Interviewer: A glycine at the very tip of the chain marks this site: it is where our target, the bacterial molybdopterin synthase sulfur carrier subunit, carries its sulfur.

The target sequence is: MASKTVSVRYFAALREQRGLSEESRQTVAETPAELYEELKAEFGFSLRRDQLRVATNSSYVEMNSPLKEGDVLTFIPPVAGG

The starting design, a 71-residue minibinder, is: SDYEKSKEMEKVVARVVKKYLKKYKGDKQKEEDILFLGKILLDHFKANISKITLDDGEKKLDTLLDQILSQ

What kind of evidence do we have?

Designer: Every structure and outcome here is a computed prediction, with no experiment to confirm it.

Interviewer: The starting design has no reliable placement on the target, so the contacts of its F36, in helix 2, are unknown. Would it bind better or worse after F36P?

Designer: Neither, predicted binding is similar, and we keep the start. The placement stays uncertain. Proline usually disrupts a helix, but there may be little interface to lose.

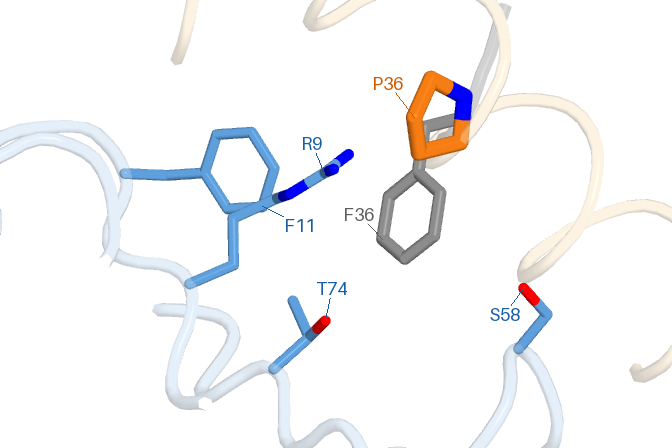
F36P near target R9, F11, S58 and T74, with the old side chain gray, the new one orange and target residues blue. In every panel, a dashed line is a polar contact in that particular model; some don't hold up in repeat predictions, and the text doesn't count them.

Interviewer: Binder I40, also in helix 2, has no dependable contacts either. Before I order I40L, does it hurt binding?

Designer: No, it is predicted to be essentially neutral, and it is not kept. The leucine is modelled against target A55 and S58, but those contacts bring no clear advantage.

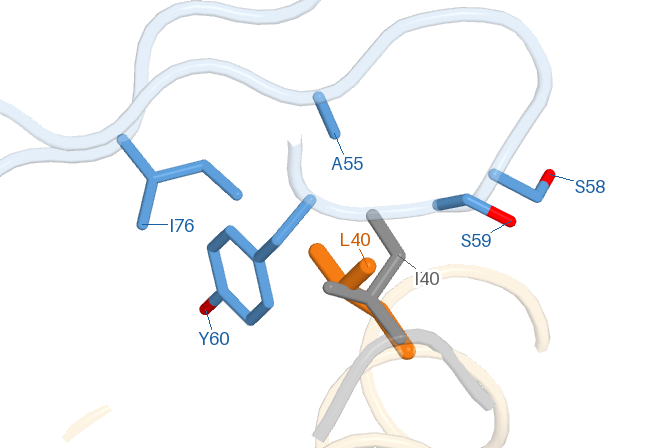
I40L with target A55, S58, S59, Y60 and I76.

Interviewer: How does T63K, at a binder helix 3 position with no known partners, alter the interaction?

Designer: It leaves the computed interaction about the same, so threonine stays. This candidate's placement is too uncertain to say what the lysine does.

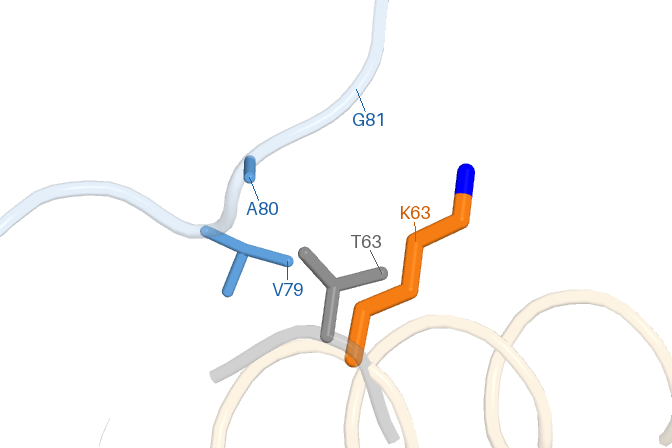
T63K beside target V79, A80 and G81.

Interviewer: Q29E adds a negative charge in binder helix 2, where the glutamine's contacts are unresolved. Is that a stronger binder than the start, or a weaker one?

Designer: Neither; it is expected to bind equivalently, and we keep glutamine. There are no trustworthy contacts to explain why.

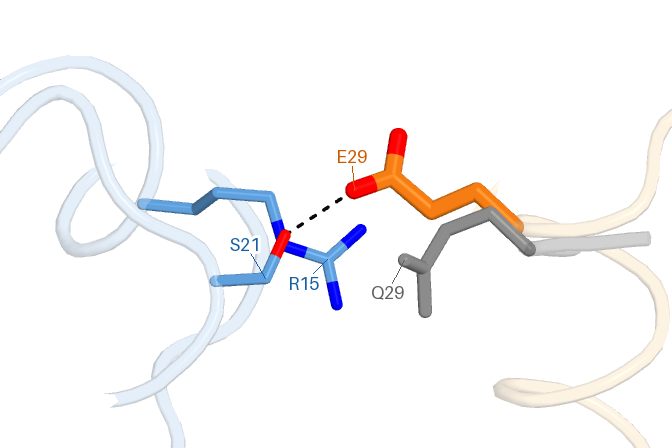
Q29E with target R15 and S21.

Interviewer: Binder H44, in helix 2, likewise has no settled partner. Would binding be better or worse after H44I?

Designer: Worse, according to the prediction, so histidine stays. Its ring or its polarity may be useful, though this candidate's uncertain placement leaves that a guess.

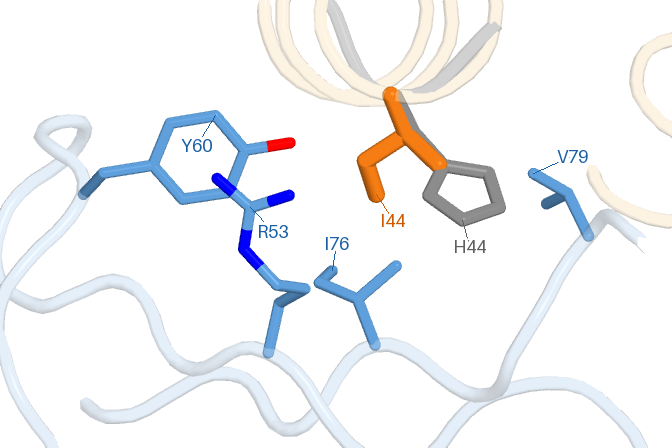
H44I, with the old binder laid onto the new pose, near target R53, Y60, I76 and V79.

Interviewer: D33Y replaces an acid in binder helix 2, its partners also unclear, with an aromatic ring. Does that hurt?

Designer: Yes, predicted binding suffers, and we keep aspartate. Either lost charge or added bulk could be responsible; the structure is too uncertain to tell.

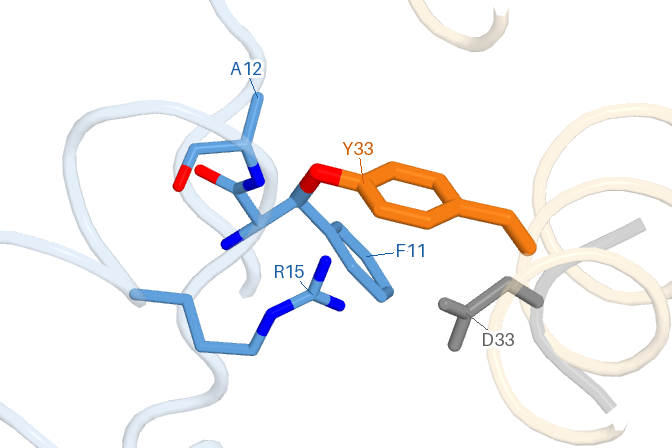
D33Y near target F11, A12 and R15.

Interviewer: Binder Q67 sits in helix 3, again without defined contacts. What does Q67G do to the interaction?

Designer: The modelled interaction is enhanced, making this the best design so far. The binder now has a credible placement, with its G67 just grazing target V79. Removing the side chain may let helix 3 approach the target's tail, outweighing glycine's usual cost to a helix.

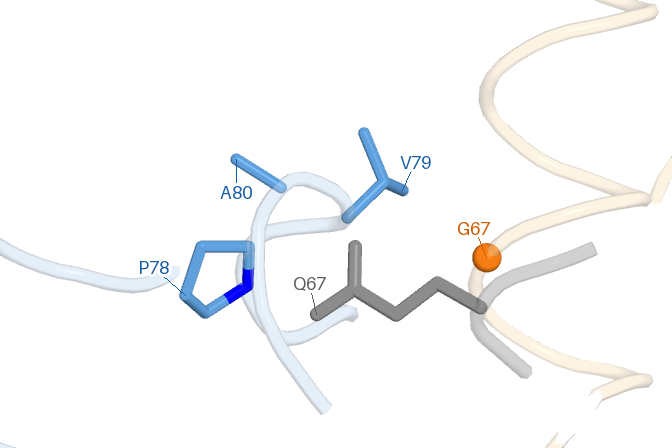
Q67G beside target P78, V79 and A80.

Interviewer: With Q67G carried forward, binder F36 rests against target R9, F11 and T74. Does F36I make a stronger binder or a weaker one?

Designer: A much stronger one in the prediction, so it joins Q67G. The isoleucine packs only against target R9, so extra contact at this position is not the explanation. Perhaps the ring crowds the surface, and a smaller hydrophobic residue lets helix 2 sit better. Proline is smaller too, but it suits a helix poorly and appears only in a candidate lacking Q67G.

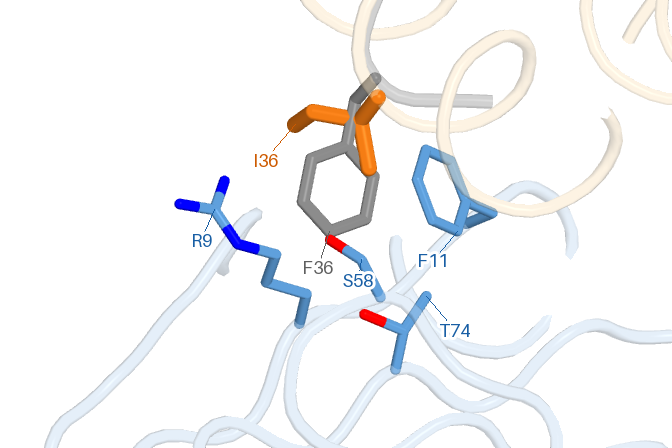
F36I with target R9, F11, S58 and T74.

Interviewer: Binder E32, in helix 2, forms a salt bridge with target R9. Would binding be better or worse after E32K reverses its charge?

Designer: Better, as computed, and the mutation is carried forward. The lysine bridges to target E22 instead, while binder L64 gains packing against target V79. Changing partners may settle the binder in a way that also benefits helix 3.

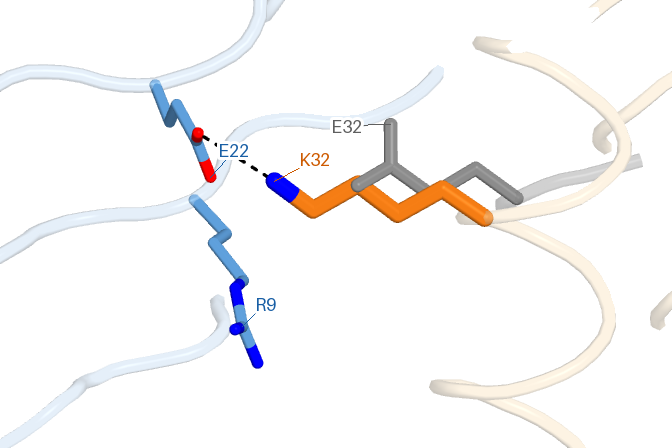
E32K with target R9 and E22.

Interviewer: Binder D43, further along helix 2, only brushes target S58 and S59. Before D43N goes on the order sheet, does it hurt?

Designer: No, it actually helps predicted binding, and it becomes part of the best design so far. The asparagine makes a hydrogen bond to the backbone of target S58. Its amide can donate a hydrogen bond where aspartate normally cannot, which probably suits this loop.

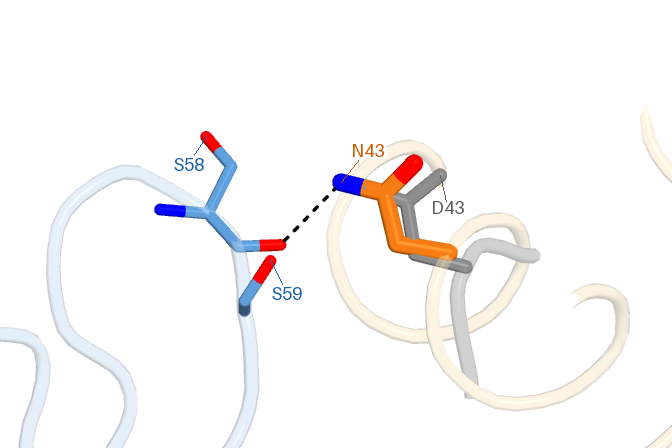
D43N beside target S58 and S59.

Interviewer: Binder T63 now lies against target G81. How does T63V change the interaction?

Designer: The predicted interaction is essentially unaltered, so threonine remains. Valine makes only glancing contact with target V79 and A80. Together with T63K, that suggests a tolerant position.

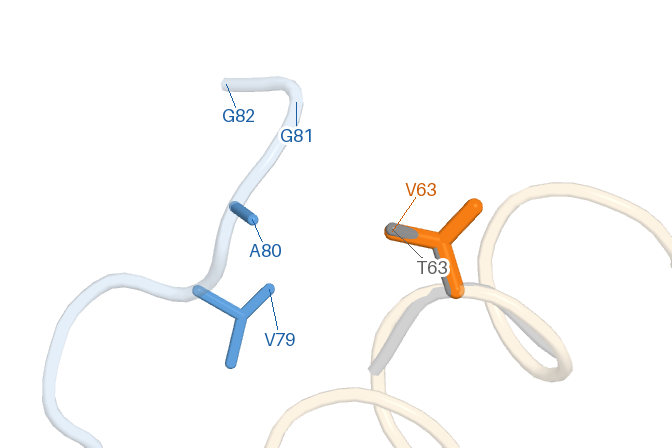
T63V near target V79, A80, G81 and G82.

Interviewer: Binder D33 now packs against target F11 and forms a salt bridge with R15. Is the D33W candidate stronger or weaker than the best design so far?

Designer: Weaker, by prediction, and it is dropped. Tryptophan touches target F11, R15 and S21, but the salt bridge is gone. Binder Q29 also loses its packing against target R15 and its hydrogen bond to S21. Since tyrosine fares worse here too, a small acid seems to suit this spot better than a large ring.

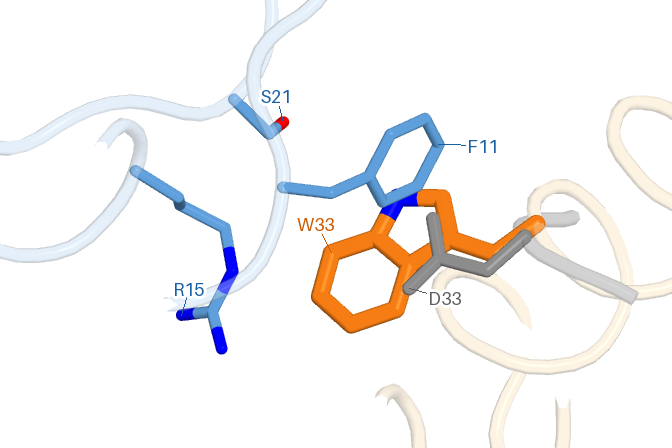
D33W with target F11, R15 and S21.

Interviewer: Binder I40 is now nestled among target A55, S58, Y60, T74 and I76. In this setting, would I40L bind better or worse?

Designer: Worse, the prediction says, so isoleucine stays. Leucine keeps most of those neighbours but trades target T74 for S59, and binder L37 loses contact with target I76. The branching of the side chain seems to matter once the interface is well formed, which could explain why the same mutation is neutral in the starting design.

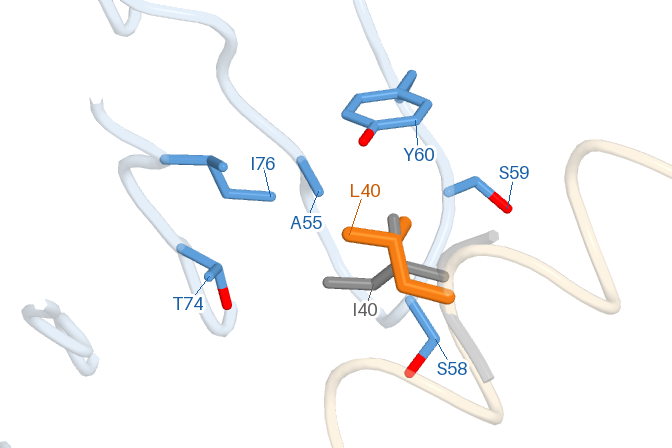
I40L among target A55, S58, S59, Y60, T74 and I76.

Interviewer: Binder K32 has its salt bridge to target E22. Would ordering K32R cost us any binding?

Designer: No, it is computed to be about neutral, and we keep lysine. Arginine preserves the bridge, and binder I36 gains contact with target F11, but the arginine also sits near the positive charge of target R9. Those effects may cancel.

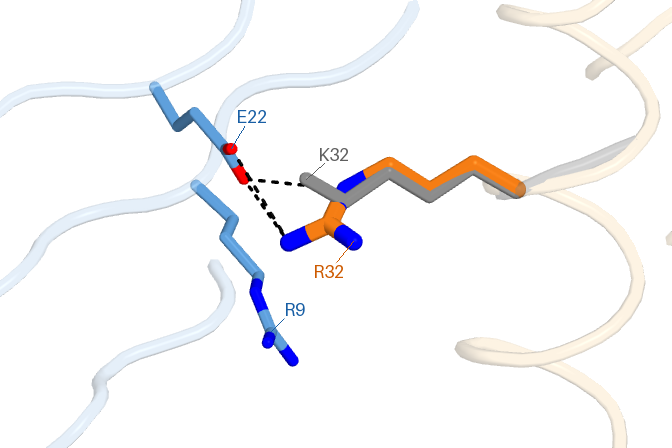
K32R with target R9 and E22.

Interviewer: Binder I68, in helix 3, presses against target F11, P77 and V79. How does I68G alter the interaction?

Designer: The predicted interaction is greatly diminished, so the mutation is rejected. Glycine retains only a faint contact with target V79. The likely cost is the lost hydrophobic packing, which would explain why glycine is unwelcome here although it is favored next door at binder position 67.

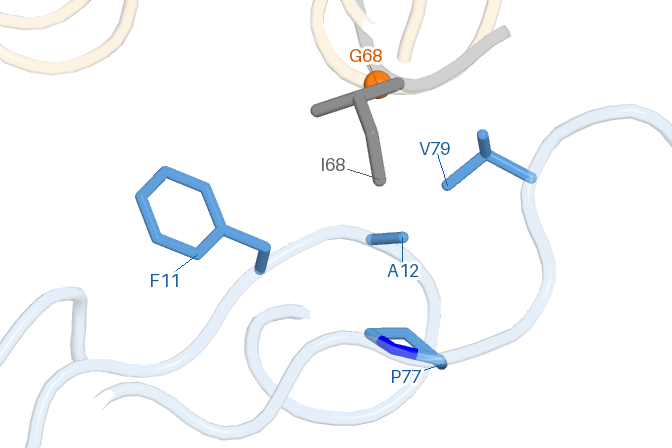
I68G near target F11, A12, P77 and V79.

Interviewer: Back at binder I40, with its contacts to target A55, S58, Y60, T74 and I76, does I40T give a stronger or a weaker binder?

Designer: A far weaker one, as modelled, and isoleucine is retained. Threonine reaches only target Y60. It branches like isoleucine but is shorter and polar, so it probably leaves this largely hydrophobic patch underfilled.

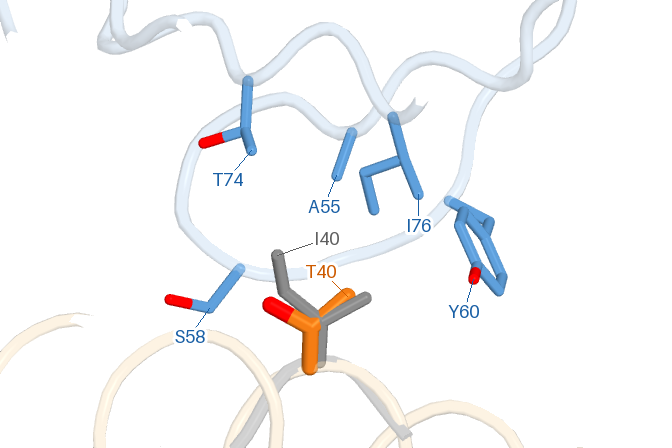
I40T among target A55, S58, Y60, T74 and I76.

Interviewer: Binder L37, in helix 2, sits against target F11 and I76. Would binding be better or worse after L37F?

Designer: Much worse in the prediction, so leucine stays. Phenylalanine touches the same target residues, and binder I36 gains contact with target F11, but binder L41 loses its packing against target Y60. The larger ring may push helix 2 out of position, though the contacts alone hardly explain so large a drop.

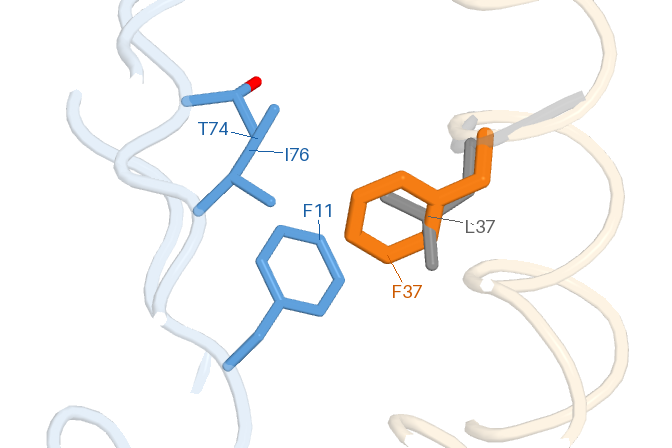
L37F with target F11, T74 and I76.

Interviewer: Which design ranks best overall?

Designer: The one carrying E32K+F36I+D43N+Q67G. It is predicted to bind far better than the start, with a well-defined interface along helices 2 and 3.

Its sequence is: SDYEKSKEMEKVVARVVKKYLKKYKGDKQKEKDILILGKILLNHFKANISKITLDDGEKKLDTLLDGILSQ

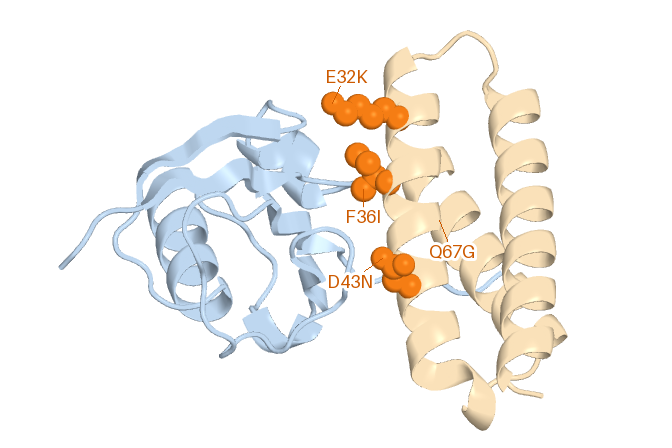
The whole final complex, with the target pale blue, the binder pale orange and the side chains that differ from the start as orange spheres.

Interviewer: So what does this target want from a binder?

Designer: The predictions favor a closely fitted aliphatic core. Binder I40 fills the patch around target A55, Y60, T74 and I76, binder L37 meets target F11 and I76, and binder I68 covers target F11, P77 and V79. Beside that core they favor less bulk, with isoleucine over phenylalanine at binder position 36 and glycine over glutamine at 67.

Around the edge, they favor matched polar groups on the binder: a positive residue at 32 for target E22, aspartate at 33 for target R15, and asparagine at 43 for the backbone of target S58. Binder position 63 appears tolerant. The changes to avoid, on these predictions, are large rings at binder positions 33 and 37, leucine or threonine at 40, removal of the side chain at 68 and, on less certain structural grounds, isoleucine at 44.